# A nanobody against Enhancer of rudimentary homolog

Our target was Enhancer of rudimentary homolog from Naegleria, possibly just one domain of it, with this sequence: MSKGHSILLVQFEKSAQSRTYFDYESVSEMADGVCKLFERSLKKINSSKSKVQYSVADLHDWIDRLTDITCLTFKDAAYIPHDRDWIKKTVYNHLKKTVEKANKSNNNNN

The binder was a nanobody, numbered here sequentially rather than by an antibody scheme, and it began as: QVQLVESGGGPVEAGGSLRLSCAASGRINSDYNLAWFRQAPGKEREFLSVLFLGDGTTSIADSVKGRFTMSRDPAKITVYLQMNGLKPEDTAVYYCAATARFAGSGTGSSDLFDDWGQGTQVTVSS

Computed backbone of the complex, before any changes:
Amino acid sequence: MSKGHSILLVQFEKSAQSRTYFDYESVSEMADGVCKLFERSLKKINSSKSKVQYSVADLHDWIDRLTDITCLTFKDAAYIPHDRDWIKKTVYNHLKKTVEKANKSNNNNN
Amino acid sequence: QVQLVESGGGPVEAGGSLRLSCAASGRINSDYNLAWFRQAPGKEREFLSVLFLGDGTTSIADSVKGRFTMSRDPAKITVYLQMNGLKPEDTAVYYCAATARFAGSGTGSSDLFDDWGQGTQVTVSS
Repeated sequence: MSKGHSILLVQFEKSAQSRTYFDYESVSEMADGVCKLFERSLKKINSSKSKVQYSVADLHDWIDRLTDITCLTFKDAAYIPHDRDWIKKTVYNHLKKTVEKANKSNNNNN
Repeated sequence: QVQLVESGGGPVEAGGSLRLSCAASGRINSDYNLAWFRQAPGKEREFLSVLFLGDGTTSIADSVKGRFTMSRDPAKITVYLQMNGLKPEDTAVYYCAATARFAGSGTGSSDLFDDWGQGTQVTVSS
């Protein structure tokens, strides 16, 4: 198993039948995956819109409304569990990188 | 609504320094990102730096890295742009901008900043 391989365990609803998992090759891909799950829920509410913009507070509130969420990351021959607060911080760091990339890309298109 | 007021611009000789200030007020909190941009005559707005209020971290554009730094007053929502080694090509109107929003996947982020100051003129003479 490669370093940084991540398993995201999610329970969406109070019913145990809503439990599932997602498998990612890195922490960065896991963070992107969490954002995409949230974005999918936003598109379900606003199905006519192609653009999705949101605050970090909106994303964190959505994560807090999940019945359960845990991330396992592979390091040194073991999976290390991470709680909801770690996931919230990790997705925030991911969002910062998207802002930095977009703004620097705009400068380079001169 | 967030209100932004820039100050500290003016004339300066090449090689000199200036510190710009941006005072933020209104409905602003730790979810906001504050940025500096500049616009020279006949050119498009150029991103310079961003400060993330959530954790105090900053990012700065490669074109001014090493000369410009961004910081925050720990007691209030005022951000600074310290500009050293100024050159005539730094002549521009400098803008402070704010947003609480991030762009989702597959969406461009060029229009993220909704709140802008009036700008402050920096003129660097040779």

The site combined a target loop, K51 to S55, with helical residues including E39, V56 and the stretch from Y92 to N107. At the start, the binder's CDR3 ran along that loop, CDR2 met target Y92, K96 and V99, and CDR1 touched target V56.

Every structure and every change in binding I describe was computed, and none was measured. In each round, a script made replacements in the best design so far, which I call the template.

## CDR3 between the target's loop and helix

Round one tried G108→I in CDR3, and the modelled interaction got much stronger. The glycine had made no lasting contact, whereas isoleucine rested against target V99. The pose shifted too: binder S59 traded its contact with target E100 for a hydrogen bond to target N103, and binder T107 left target K51. Covering a valine with another hydrophobic side chain probably helped, though the shift may also have contributed. This became the template.

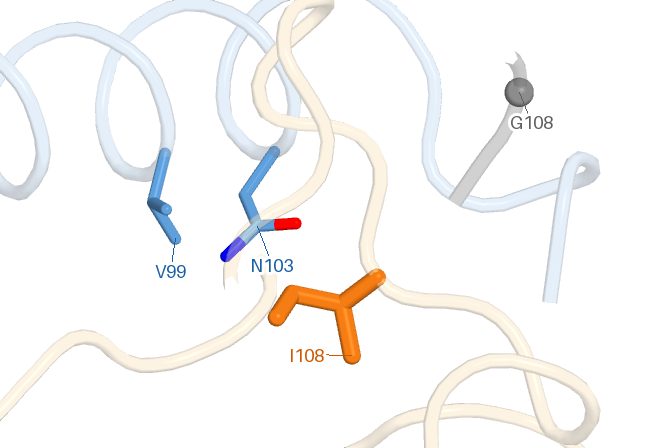
G108→I near target V99 and N103, with the old binder laid onto the new pose, the old side chain in gray, the new in orange and target residues in blue. These views use one predicted model apiece and draw its polar contacts as dashes; the text counts only contacts that most of the models share.

Round two, F102→I + G104→D, was predicted to be very damaging. In the template, these CDR3 residues formed backbone hydrogen bonds with target Y54 and V52, respectively, and the phenylalanine lay against target Y92, L95 and V99. The variant could not be placed reliably. Isoleucine may have filled that hydrophobic patch poorly, or aspartate may have been repelled by target E39.

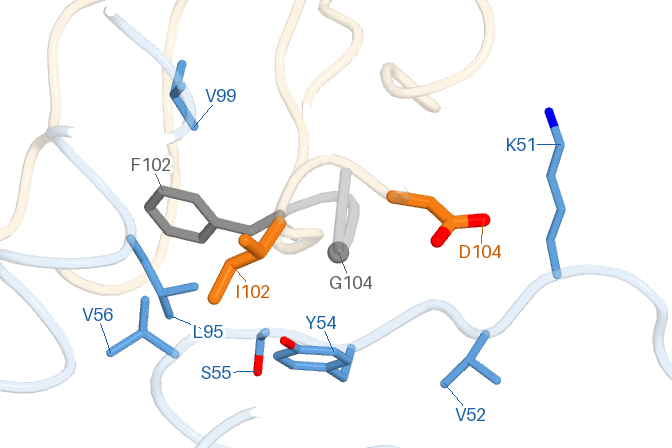
F102→I + G104→D, with target V52, Y54, L95 and V99.

Next came D31→S + G106→Q + T107→D, which ranked far worse. Binder D31 in CDR1 had leaned on target V56, while binder G106 and T107 only grazed the helix around target A102. No trustworthy pose emerged. Perhaps CDR3 needed glycine's flexibility there, but the three replacements could not be separated.

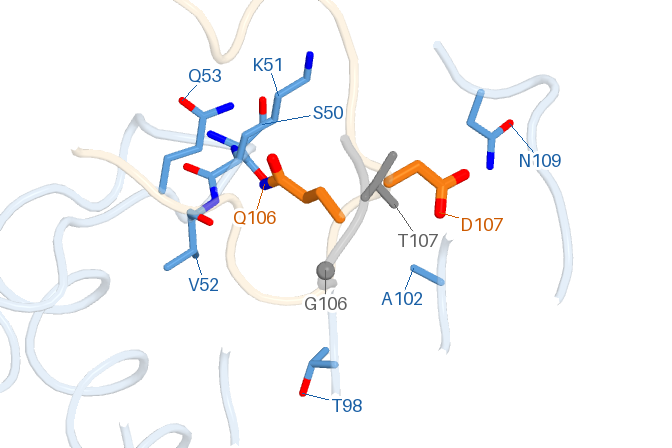
G106→Q + T107→D, laid onto the earlier design's pose, near target K51, T98 and A102.

With G104→Y + L112→S, round four was much less likely to bind, by the model. Binder G104 had bonded to the backbone of target V52, and binder L112 had rested on target Q53. The variant's position was uncertain, so crowding by tyrosine and loss of the leucine contact remained only possibilities.

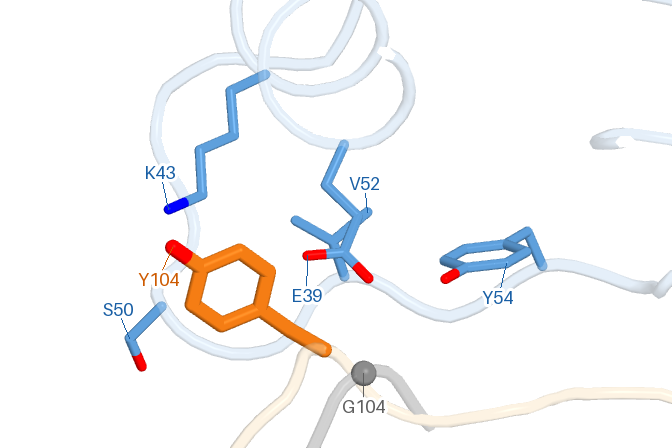
G104→Y among target E39, K43, V52 and Y54.

## Along the target's loop

Round five introduced A100→N + G104→S, and the pair was predicted to be advantageous. Binder residue 100 only brushed target Y54, S55 and V56, before and after. Serine at 104 kept the backbone bond to target V52, added another hydrogen bond to that backbone, and fitted against target E39 and V52. A small hydroxyl group suited to an exposed backbone seemed the likelier explanation, although neither replacement was tested alone. Both entered the template.

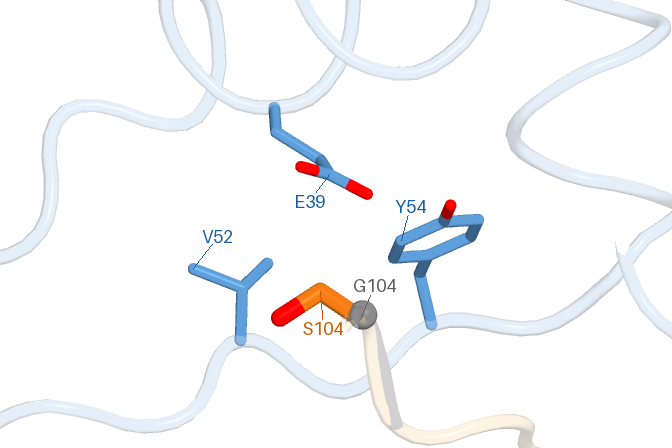
G104→S beside target E39, V52 and Y54.

After R101→S + G106→E + S109→N, all in CDR3, the modelled interaction got much weaker. Arginine had hydrogen-bonded to target Q53 and lain against target Y54; the short serine merely touched that glutamine. Glutamate at 106 met target K51, and asparagine at 109 skimmed target N106. The pose moved, and binder S104 lost its packing against target V52. A loosened hold on the target's loop was one plausible cause.

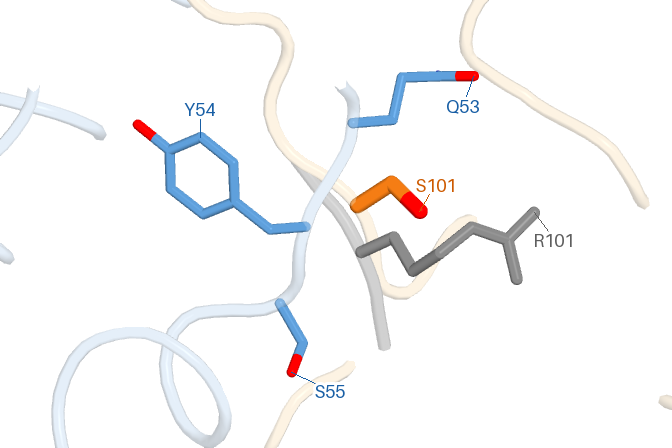
R101→S with target Q53, Y54 and S55.

Round seven combined D31→F + G106→T + T107→S and was expected to give a far weaker binder. The original residues had made only glancing contacts, at 31 with target V56 and A57, and at 106 and 107 around target A102. With no dependable pose for the variant, contacts did not explain the loss, though once again binder G106 had been replaced.

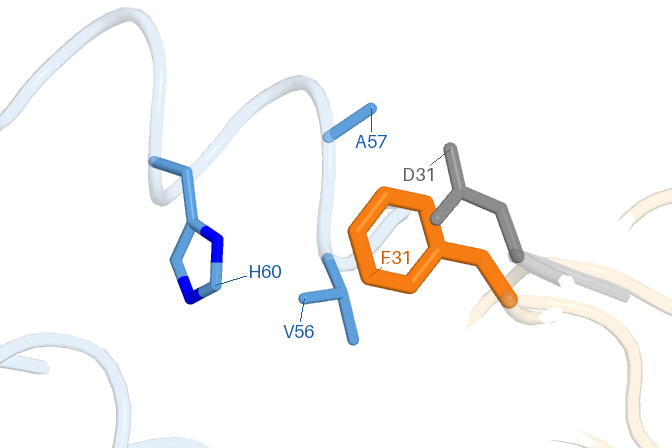
D31→F near target V56, A57 and H60.

Round eight made a single replacement, S104→T, and ranked worse. Threonine kept the backbone-to-backbone bond with target V52 and even added contact with target Y54, but it lost serine's extra hydrogen bond. Its methyl group may have turned the hydroxyl away from the target's backbone. Notice that touching more of the target did not make a better design.

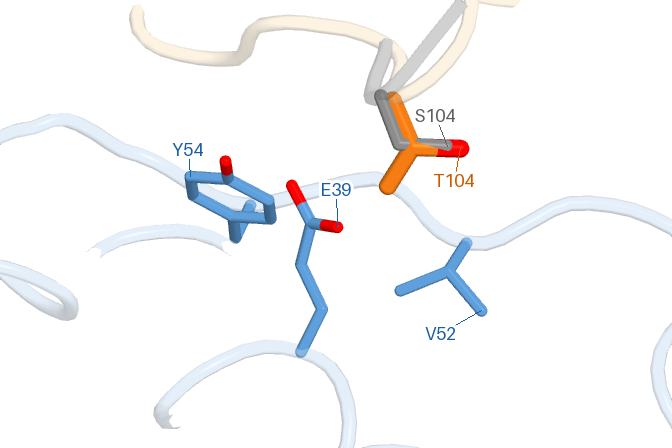
S104→T against target E39, V52 and Y54.

N100→Y + D111→N followed, and was predicted to be damaging. Tyrosine made fuller contact with target S55 than asparagine had, but neighbouring binder R101 came away from target Y54. Binder residue 111 still only brushed target Q53. The ring may have disturbed the arginine, or the missing charge may have mattered to CDR3.

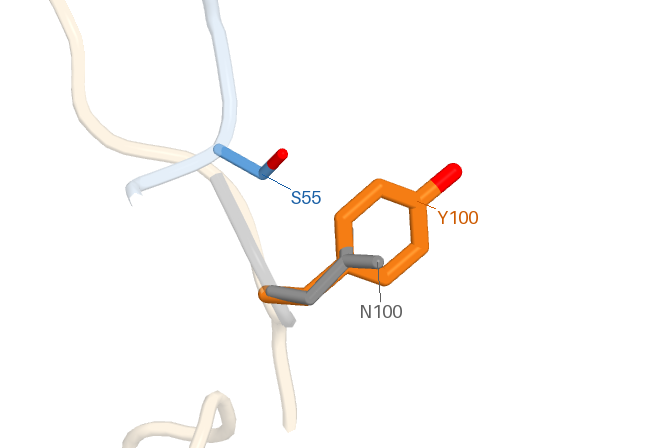
N100→Y beside target S55.

## Across the three CDRs

Round ten paired D31→W + V50→I, which was predicted to be tolerated, with no real change in rank. In CDR1, tryptophan lay against target V56 and H60, where aspartate had hardly reached the surface. In CDR2, residue 50 remained at the fringe of target V99. The added contact brought no evident benefit, and the template stayed.

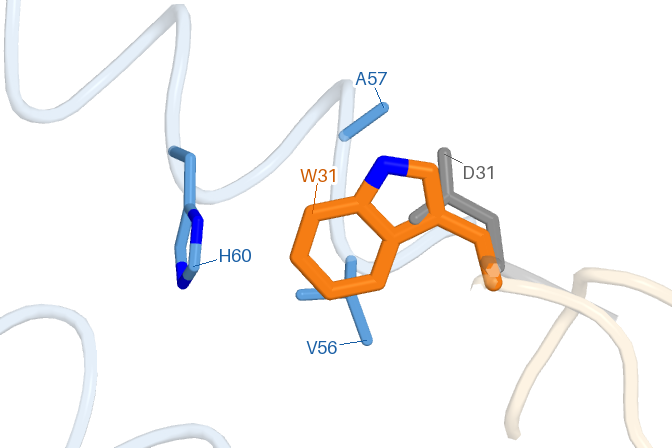
D31→W with target V56, A57 and H60.

In round eleven, F52→L + G54→R + S104→D made the design less likely to bind, by the model. In CDR2, leucine kept phenylalanine's contact with target K96 but lost target V99. Arginine settled on target Y92, which binder F102 no longer reached. Aspartate at 104 gave up serine's extra hydrogen bond and put a negative charge beside target E39. Both repulsion and poorer hydrophobic packing could have contributed.

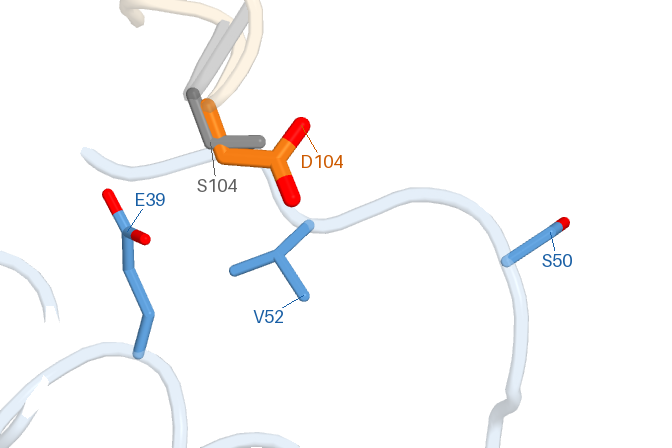
S104→D near target E39, S50 and V52.

Then S105→G + D111→W, both in CDR3, ranked far worse. Residue 105 lost a faint contact with target K51, while tryptophan pressed on target Q53, which aspartate had only grazed. These contacts did not account for so large a drop; a change in CDR3's shape was possible.

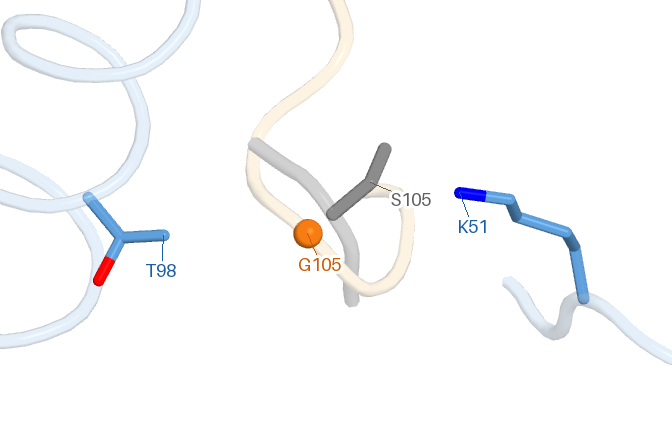
S105→G with target K51 and T98.

Round thirteen tried F102→Q + S104→D, and the modelled interaction became far weaker. Phenylalanine had contacted target Y92, L95, K96 and V99, and serine had bonded to target V52. The variant found no convincing pose. Since aspartate at 104 had allowed a pose in round eleven, suspicion fell on putting polar glutamine in a hydrophobic patch, though that was not isolated.

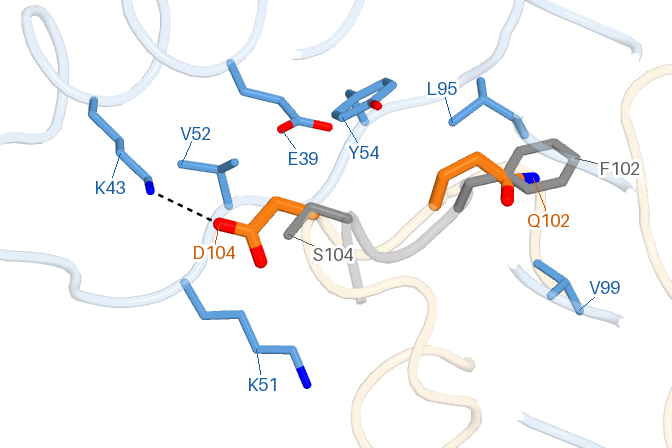
F102→Q + S104→D among target E39, V52, Y54, L95 and V99.

N100→F + G106→I + D111→Y, in round fourteen, was predicted to be severely damaging. These CDR3 positions had only skimmed the target, around its S55, V99 and Q53, respectively, and the variant could not be positioned with confidence. Three bulkier side chains may have kept CDR3 from adopting its shape.

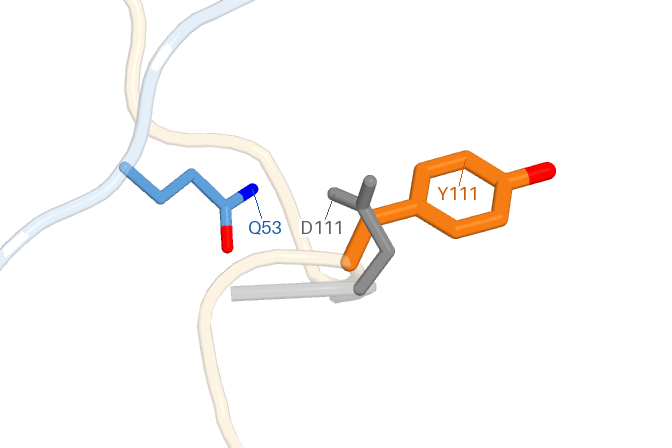
D111→Y near target Q53, with the variant laid onto the earlier design's pose.

Round fifteen tested D31→W alone, and it ranked about the same. In place of aspartate's light touch, the ring spread over target V56, H60 and Y92. That looked like good company for an aromatic residue, yet it brought no clear predicted gain, and the template was unchanged.

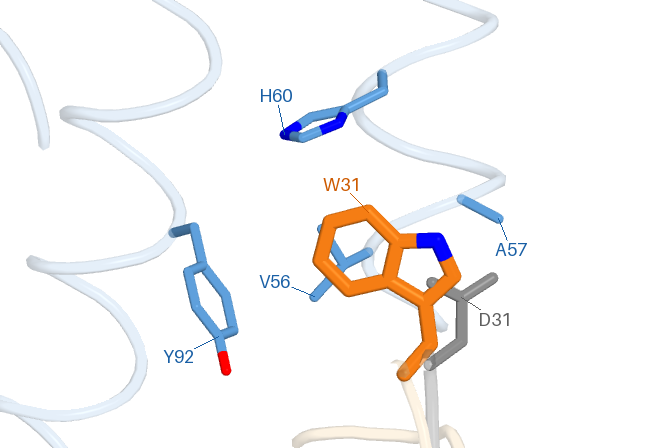
D31→W beside target V56, A57, H60 and Y92.

Round sixteen brought D31→W + G54→A + S109→D, and the result was expected to be a stronger binder. Tryptophan again covered target V56, H60 and Y92. In CDR2, alanine's methyl group rested on target Y92, which glycine had scarcely reached. In CDR3, aspartate formed a salt bridge with target K51, where serine had lacked a steady partner. Because tryptophan alone had been neutral, the gain probably involved one or both of its companions. All three were kept.

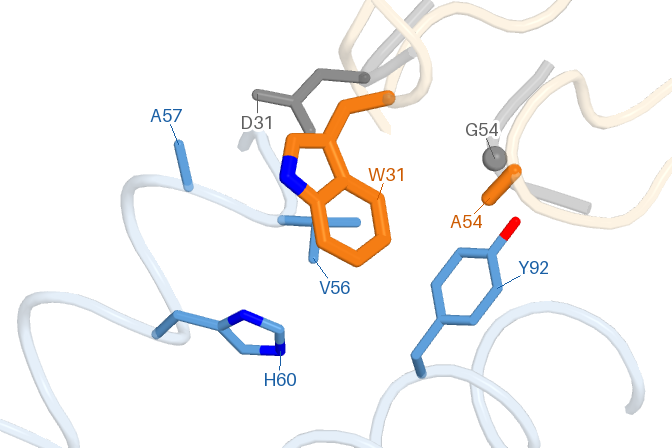
D31→W + G54→A with target V56, A57, H60 and Y92.

## The interface as a whole

That design was the overall best and ranked far better than the start. It carried D31→W + G54→A + A100→N + G104→S + G108→I + S109→D, and its sequence was: QVQLVESGGGPVEAGGSLRLSCAASGRINSWYNLAWFRQAPGKEREFLSVLFLADGTTSIADSVKGRFTMSRDPAKITVYLQMNGLKPEDTAVYYCAATNRFASSGTIDSDLFDDWGQGTQVTVSS

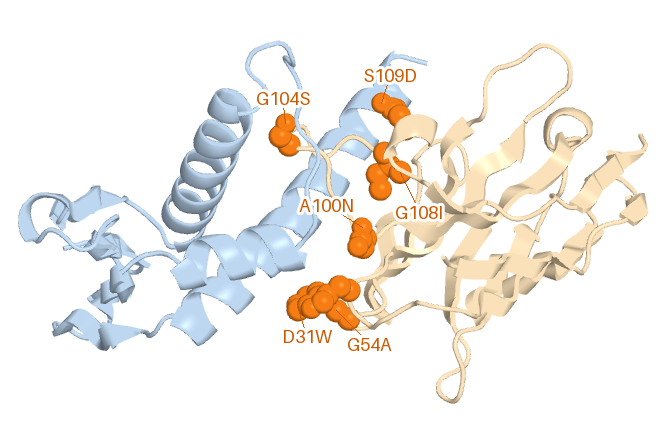
The final complex, with the target pale blue, the binder pale orange and side chains that differ from the start as orange spheres.

So what did this target want? The predictions favored hydrophobic cover for the target's Y92, L95 and V99, supplied by binder F102, F52 and I108, the last being the only replacement to give a large gain by itself. Along the target's loop, they favored backbone pairing through binder 102 and 104, a small hydrogen-bonding serine at 104, and binder R101 and L112 against target Q53.

Around that core, the best model placed the binder's acidic D55 and D109 opposite target K96 and K51, and a small alanine at binder 54 on target Y92. Tryptophan at binder 31 was accommodated without a clear benefit of its own.

The predictions argued against threonine at binder 104. They also disfavored designs with aspartate or tyrosine there, or with binder R101, F102, S105, G106 or D111 replaced, although those changes always came in combinations. On the whole, they favored adding well-matched contacts while preserving the core of CDR3, along with several of its residues that hardly touched the target.